The target is a DUF1493 family protein from Cytophagales.

Target sequence: MDNLERLTVLLEKHGVNRSKIKLTSTIQSFGFGPDEIDDFFDEFGETFHIDGKNYNYYDYFFEMVHPIYMIKDVYNRVFYPSKIKKLEITIDHLLRVIESGEWFKPIQQ

Starting nanobody (numbered sequentially, like the target): QVQLVESGGGLVQAGGSLRLSCAASGRTFTDYLMGWFRQAPGKERESVAAISSYFGTTHYADSVKGRFTISRDNSKNTVYLQMNSLKPEDTAVYYCAATSRPSRLDIENVAYWGQGTQVTVSS

The predicted pose of the binder on its target:
Amino acid sequence: MDNLERLTVLLEKHGVNRSKIKLTSTIQSFGFGPDEIDDFFDEFGETFHIDGKNYNYYDYFFEMVHPIYMIKDVYNRVFYPSKIKKLEITIDHLLRVIESGEWFKPIQQ
Amino acid sequence: QVQLVESGGGLVQAGGSLRLSCAASGRTFTDYLMGWFRQAPGKERESVAAISSYFGTTHYADSVKGRFTISRDNSKNTVYLQMNSLKPEDTAVYYCAATSRPSRLDIENVAYWGQGTQVTVSS
């Protein structure tokens, strides 16, 4: 079973419809809650033997449980758009991480 | 079935640093999301930091973000909390906590608590 199929099976286990899983699809587009994101990445690390040492949740996802951060987030979008930009994690990037054996930041264009 | 033992607490001046350790005994340390809670006198116990089992995803309370760092060493069955730039408001008993996957580290889902270690920050 190749790594794309193994990753697809893992994503399906976490509730993602197989029809939505394309190389250009992003983890952010799958509708995960914060705890679901953490559970997925922990099982990803276990399944593919990837240490998340260089992974920072807040590079990719907003803090979601505190109203103050939601208000600051809207303010920053309007007045400081570069401050709130989050990196996207594609399926293709996850495959590159699997092949390298370690987490590294995706390159956004 | 899992025992958690904290160490490293003590008295420190404001602006100082402490490193807490939590040694876990028992089977399969990597089955648990690990973290730290704290409880100041007269206050509710609150989460401070959490770290996941394999990938090592970290989360922090806003009040400690940028000052505290959680880490784990699965080969030593140990979780650490590096506390820098300590403030008197950080004075509390600090508890190591473990919960099984899949879960968040919140107080209702904690499966095992340590006995606690006192941290006192003087001005």
């Amino acid at each position: 079973m190749d790594n794309l199929e193994r990753l697809t099976v893992l994503l399906e286990k976490h509730g993602v419809n197989r029809s939505k899983i394309k190389l250009t699809s992003t983890i952010q587009s799958f509708g995960f809650g914060p705890d679901e994101i953490d559970d997925f990445f922990d099982e990803f690390g276990e399944t593919f033997h990837i240490d998340g040492k260089n992974y920072n949740y807040y590079d990719y996802f907003f803090e979601m449980v505190h109203p103050i951060y939601m208000i600051k987030d809207v303010y920053n979008r309007v007045f400081y758009p570069s401050k709130i930009k989050k990196l996207e994690i594609t399926i293709d990037h996850l495959l590159r991480v699997i092949e390298s054996g370690e987490w590294f930041k995706p390159i956004q264009q | 079935q899992v025992q958690l033992v904290e160490s490293g607490g003590g008295l420190v001046q404001a602006g100082g640093s402490l490193r807490l350790s939590c040694a876990a005994s028992g089977r399969t340390f990597t089955d648990y999301l690990m973290g730290w809670f704290r409880q100041a006198p007269g206050k509710e116990r609150e989460s401070v930091a959490a770290i996941s089992s394999y990938f090592g995803t970290t989360h922090y309370a806003d009040s400690v973000k940028g000052r505290f760092t959680i880490s784990r060493d699965n080969s030593k069955n140990t979780v650490y909390l590096q506390m820098n730039s300590l403030k008197p408001e950080d004075t509390a008993v600090y508890y190591c906590a473990a919960t099984s996957r899949p879960s968040r580290l919140d107080i209702e889902n904690v499966a095992y608590w340590g006995q606690g270690t006192q941290v006192t920050v003087s001005s």

All structures and binding outcomes here are computed predictions, and none has been measured experimentally.

What happens with lysine in place of Ser52 in the binder's CDR2 loop and arginine in place of Pro102 in CDR3?

Result: The design ranks far lower than the starting nanobody, which remains the incumbent. Ser52 hydrogen-bonds to target Asp42, while Pro102 grazes target Asp39. Positive charges might suit these acids, but lysine may be too long for the serine's space. The variant cannot be placed reliably, so the cause is uncertain.

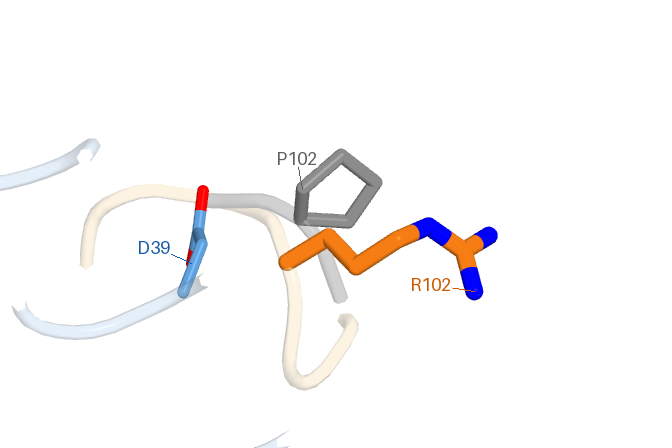
Arginine in place of Pro102, overlaid on the earlier pose near target Asp39, with the old side chain gray, the new one orange and target residues blue. These views use one predicted model apiece and draw its polar contacts as dashes; a bond that most other predictions lack is treated as absent in the text.

How does CDR2 respond to valine in place of Ser53 and serine in place of Tyr54?

Result: Computed binding goes down sharply. Both original residues make backbone hydrogen bonds with target Asp42, and Tyr54 also lies against target Glu46 and hydrogen-bonds to it. Serine lacks that reach, and branched valine may crowd the loop, though no dependable pose emerges to confirm either idea.

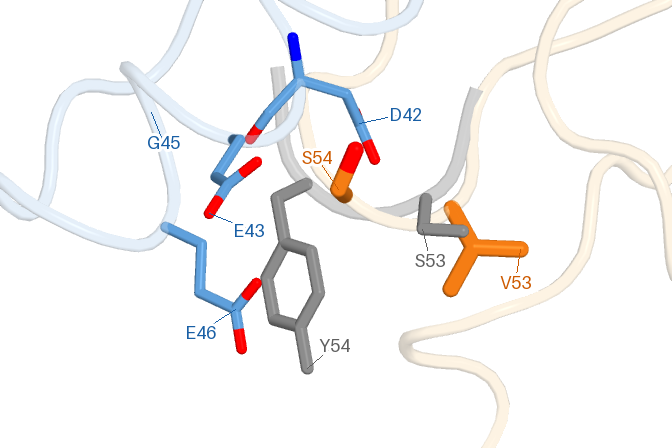
Valine in place of Ser53 and serine in place of Tyr54, overlaid on the earlier pose near target Asp42 and Glu46.

What about leucine in place of Tyr54 and, in CDR3, serine in place of Arg101?

Result: This pair is expected to hurt badly. Leucine offers bulk but no hydroxyl for target Glu46. Arg101 has no stable contact, yet removing its charge could matter near so acidic a surface. The variant's position on the target is unresolved.

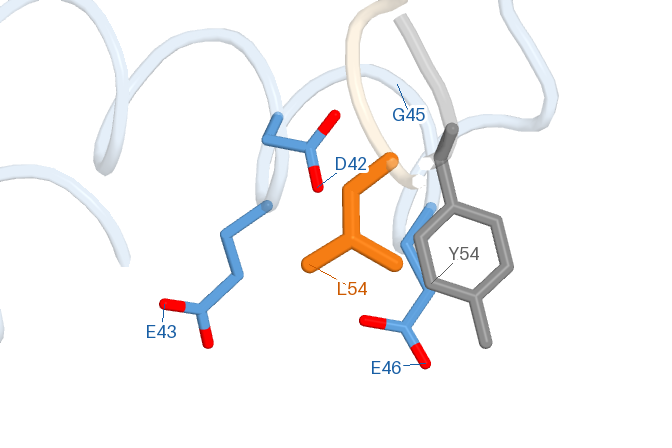
Leucine in place of Tyr54, overlaid on the earlier pose near target Asp42 and Glu46.

How does CDR3 fare with arginine in place of Pro102 and tyrosine in place of Asp106?

Result: The design ranks higher and becomes the incumbent. Arg102 forms a salt bridge with target Asp39, which proline only brushed. Tyr106 lightly touches target Met64 and removes a negative charge, plausibly useful near an acidic face. Either substitution could outweigh the packing that CDR2 loses. Arginine's presence here also points to Lys52 as the likelier problem in the first design.

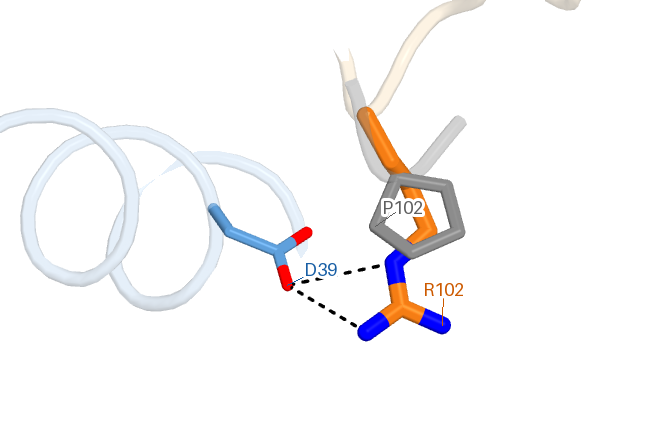
Arginine in place of Pro102, beside target Asp39.

What follows from glycine in place of Ser53 and alanine in place of Tyr54?

Result: A large loss in computed binding, with no trustworthy pose. In the incumbent, Ser53 hydrogen-bonds to target Asp42 and Tyr54 covers target Gly45 and Glu46. Alanine cannot cover the same stretch of helix, and glycine may loosen the loop.

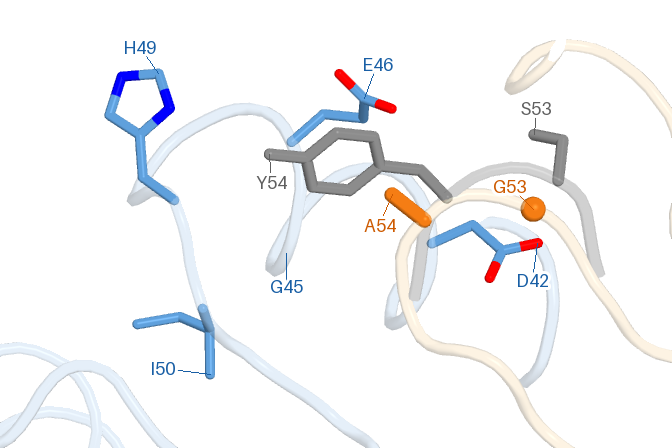
Glycine in place of Ser53 and alanine in place of Tyr54, with target Asp42, Gly45 and Glu46.

What is the effect of alanine in place of Ser53 and, in CDR3, leucine in place of Ile107?

Result: Computed binding goes up, making this the new incumbent. Ala53 hydrogen-bonds to target Asp42 through backbone, so the serine hydroxyl appears dispensable. Neither residue at 107 makes steady contact. Nearby, binder Arg104 settles against target Tyr57 and Tyr106 gains a hydrogen bond to target Asp35, although Arg102 nears the like-charged target Lys13. The benefit may be indirect, through loop shape.

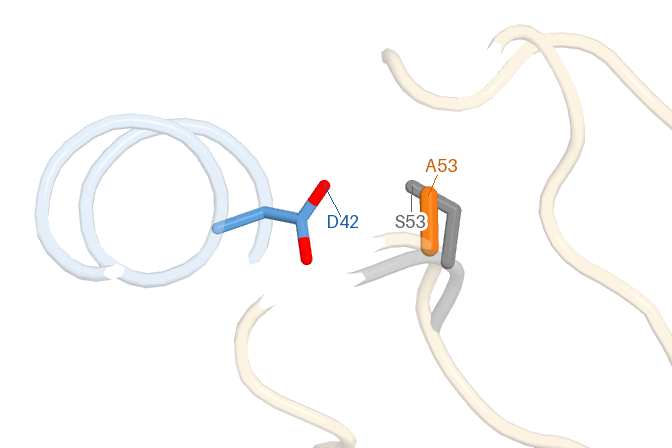
Alanine in place of Ser53, beside target Asp42.

How about proline in place of Gly56 in CDR2 and glycine in place of Ser103 in CDR3?

Result: The design ranks much lower. Old and new residues alike only skim the target, but their neighbours suffer. Binder Tyr54 loses its hydrogen bond to target Glu46, Phe55 leaves target Asp51, and His59 loses its bond to target Tyr58. Proline's restricted backbone may distort a turn that glycine allows.

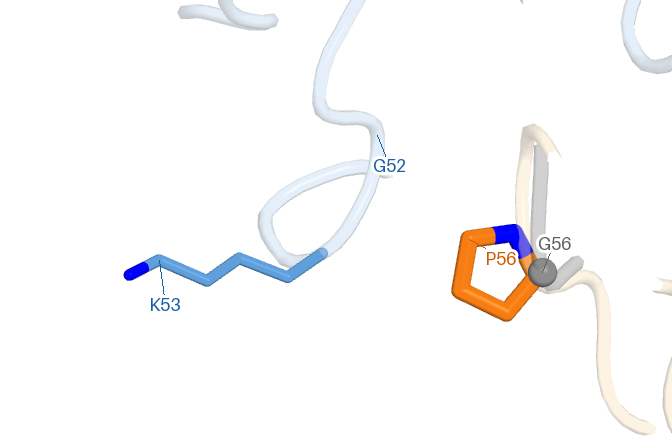
Proline in place of Gly56, near target Gly52 and Lys53.

What do leucine in place of Arg102 and methionine in place of Arg104 do in CDR3?

Result: They are expected to hurt. The incumbent's Arg102 forms a salt bridge with target Asp39, while Arg104 forms one with target Asp38 and hydrogen-bonds to target Tyr57. Leu102 merely rests against Asp38, and Met104 makes no lasting contact. Binder Arg101 also loses its salt bridges to target Asp42 and Glu46. Hydrophobic chains seem poor partners for these carboxylates.

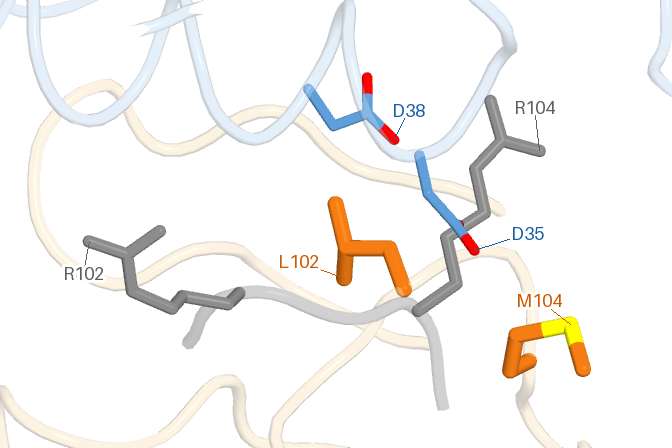
Leucine in place of Arg102 and methionine in place of Arg104, with the old binder overlaid on the new pose near target Asp35 and Asp38.

What happens in CDR2 with lysine in place of Ala53 and tyrosine in place of Thr57?

Result: Computed binding goes down steeply. Binder Ala53 sits at target Asp42, and binder Thr57 rests on target Tyr55. Both replacements are much larger and could crowd this closely fitted loop, but the model finds no convincing pose to check that against.

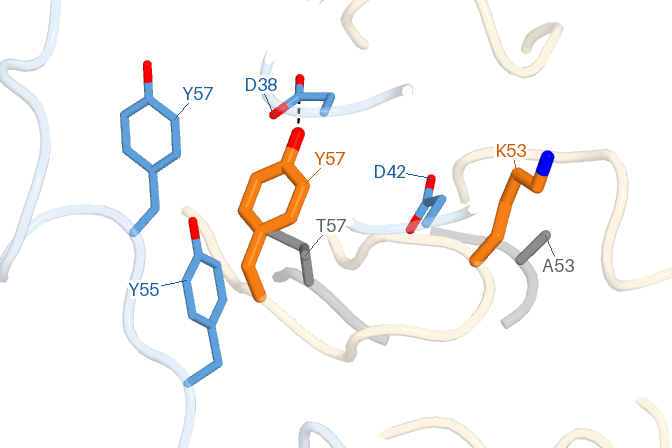
Lysine in place of Ala53 and tyrosine in place of Thr57, with target Asp38, Asp42, Tyr55 and Tyr57.

How does the binder fare with asparagine in place of Tyr54 and lysine in place of Ser103?

Result: It ranks well below the incumbent. Asn54 keeps the backbone bond to target Asp42 and still touches target Glu46, but loses the hydrogen bond to it. Lys103 finds no partner, and binder Arg101 loses its salt bridge to Asp42. Positive charge alone is apparently not enough.

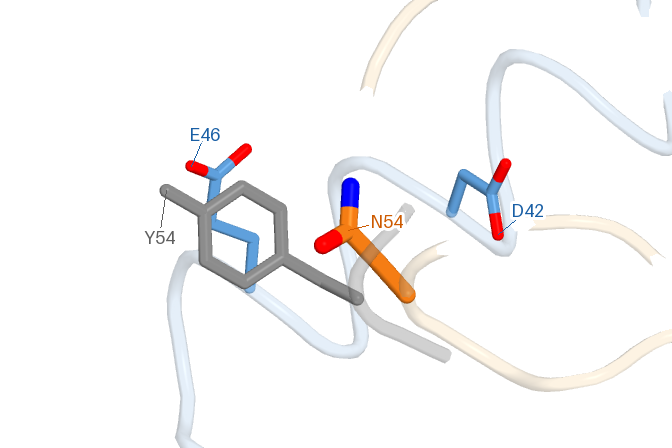
Asparagine in place of Tyr54, beside target Asp42 and Glu46.

And with arginine in place of Tyr54 and aspartate in place of Ser103?

Result: The pair is expected to hurt greatly, and its placement is uncertain. Arginine could in principle pair with target Glu46, but may not reproduce the tyrosine ring's fit. Aspartate puts a negative charge where serine brushed target Asp35, inviting repulsion.

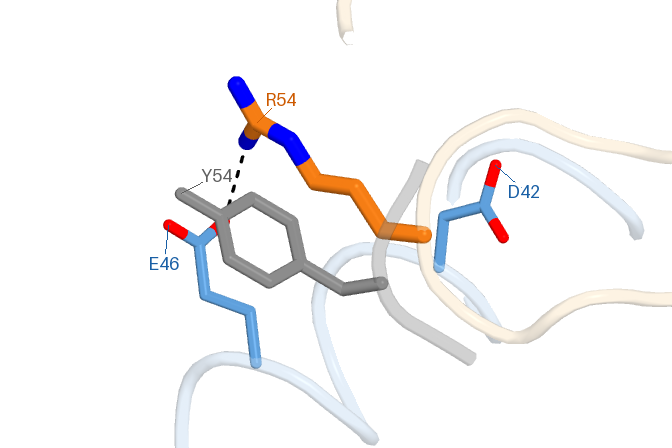
Arginine in place of Tyr54, near target Asp42 and Glu46.

What comes of asparagine in place of Ser103 and leucine in place of Tyr106?

Result: The design ranks far lower. Neither new residue holds a contact, and leucine cannot supply tyrosine's hydrogen bond to target Asp35. Binder Arg104 also loses its links to target Pro34, Asp38 and Tyr57, suggesting that its neighbours help position it.

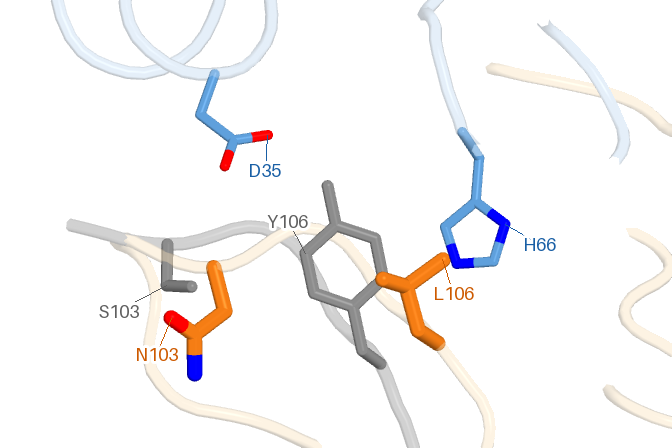
Asparagine in place of Ser103 and leucine in place of Tyr106, with target Asp35 and His66.

What happens in CDR1 with asparagine in place of Asp31 and alanine in place of Leu33?

Result: Computed binding goes up, and this design takes over as incumbent. Neither original residue contacts the target steadily, and afterwards Asn31 only grazes target Glu46. The larger shift is in CDR3, where Arg102 moves away from target Lys13 and takes over Arg101's salt bridges to target Asp42 and Glu46. Removing Asp31's charge may ease repulsion, and the smaller Ala33 may give the loops room, but their contributions cannot be separated.

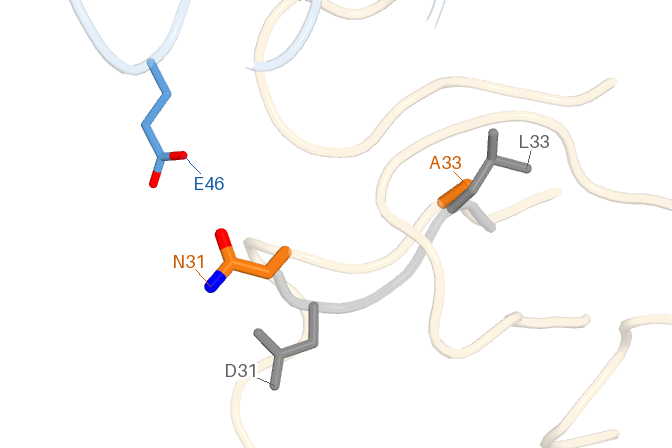
Asparagine in place of Asp31 and alanine in place of Leu33, with target Glu46.

How does this incumbent respond to leucine in place of Arg102 and tyrosine in place of Arg104?

Result: Computed binding goes down a long way. Arg102's salt bridges to target Asp42 and Glu46 disappear, as do Arg104's to target Asp35, Asp38 and Glu63. Leu102 just brushes Asp35, and Tyr104 has no steady partner. A salt bridge gained between framework Lys65 and target Glu63 does not appear to compensate.

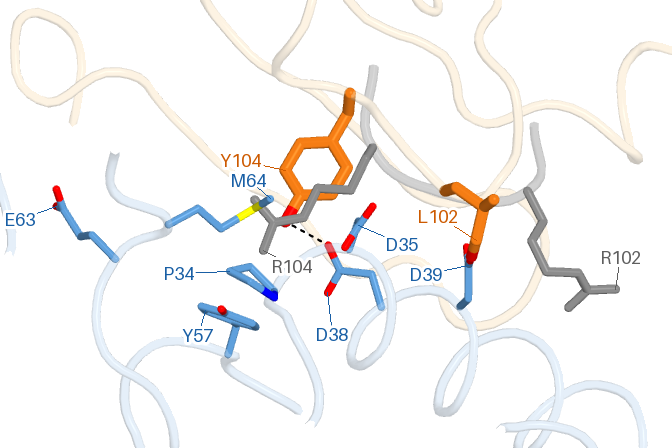
Leucine in place of Arg102 and tyrosine in place of Arg104, with target Asp35, Asp38, Tyr57 and Glu63.

What about lysine in place of Arg104 and glycine in place of Tyr106?

Result: These substitutions are expected to hurt substantially. Lysine keeps the salt bridge to target Asp35 but loses target Pro34, Asp38, Tyr57 and Glu63. Arginine's broad guanidinium group probably serves several partners better than lysine's amine can. Glycine also gives up Tyr106's packing and hydrogen bond at Asp35, so lysine may not be solely responsible.

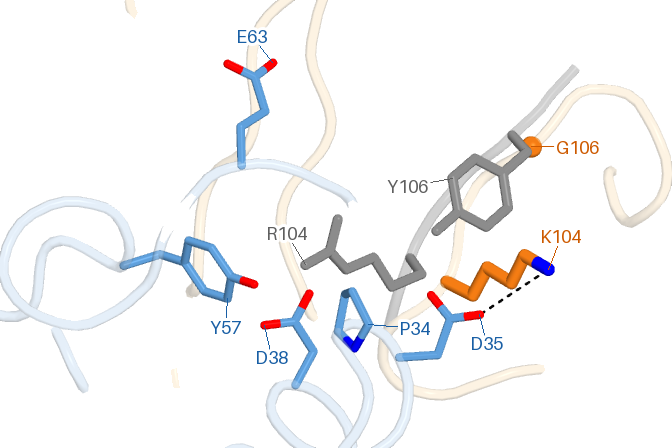
Lysine in place of Arg104 and glycine in place of Tyr106, with target Pro34, Asp35, Asp38, Tyr57 and Glu63.

What follows from serine in place of Ala53 and aspartate in place of Tyr106, both starting residues?

Result: The design ranks much lower. Ser53 adds a hydrogen bond to target Asp42, but Asp106 loses contact with target Asp35, and binder Phe55 loses its hold on target Asp51 and Gly52. Since an earlier incumbent carried Ser53, the returning negative charge and missing ring are the likelier cause, though this is not isolated.

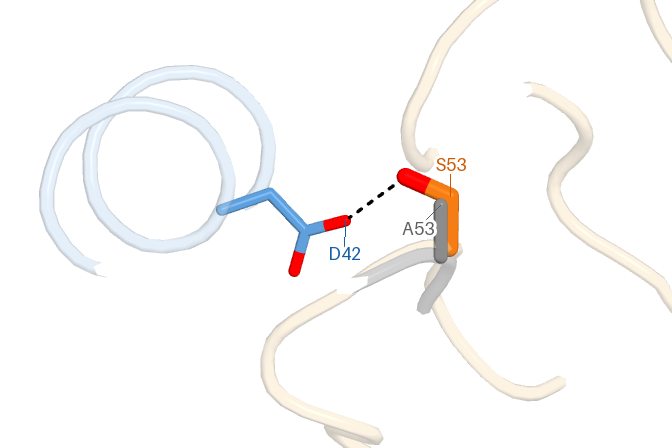
Serine in place of Ala53, beside target Asp42.

The best design overall is the incumbent carrying Asn31, Ala33, Ala53, Arg102, Tyr106 and Leu107. It ranks far higher than the starting nanobody, and its interface is predicted with confidence.

Final sequence: QVQLVESGGGLVQAGGSLRLSCAASGRTFTNYAMGWFRQAPGKERESVAAISAYFGTTHYADSVKGRFTISRDNSKNTVYLQMNSLKPEDTAVYYCAATSRRSRLYLENVAYWGQGTQVTVSS

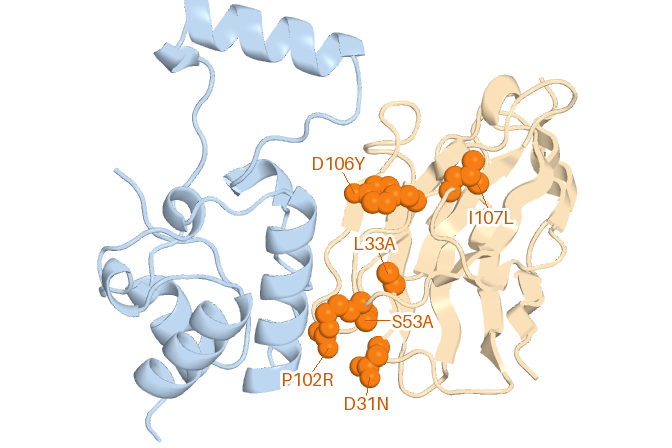
The final complex, with the target pale blue, the binder pale orange and side chains that differ from the start as orange spheres.

For this target, the predictions favor a closely fitted CDR2 and a positively charged CDR3. In CDR2, small residues at 52 and 53 meet target Asp42, while Tyr54 covers target Gly45 and Glu46. Binder Phe55, never varied, nestles among target Phe41, Ile50, Tyr55 and Trp103. Gly56 and Thr57 complete the turn, and His59 hydrogen-bonds to target Asp38 and Tyr58.

In CDR3, arginines match the target's acids: Arg101 pairs with Asp35 and Asp39, Arg102 with Asp42 and Glu46, and Arg104 with Asp35, Asp38 and Glu63. Small, polar Ser103 hydrogen-bonds to target Asp39, and Tyr106 offers both ring and hydroxyl to target Asp35.

The predictions disfavor bulky residues at binder positions 52 and 53, proline at 56, replacing Tyr54 or Tyr106, removing the CDR3 arginines, and placing aspartate near the acidic face. Because substitutions always come in pairs here, each single-position preference remains an inference.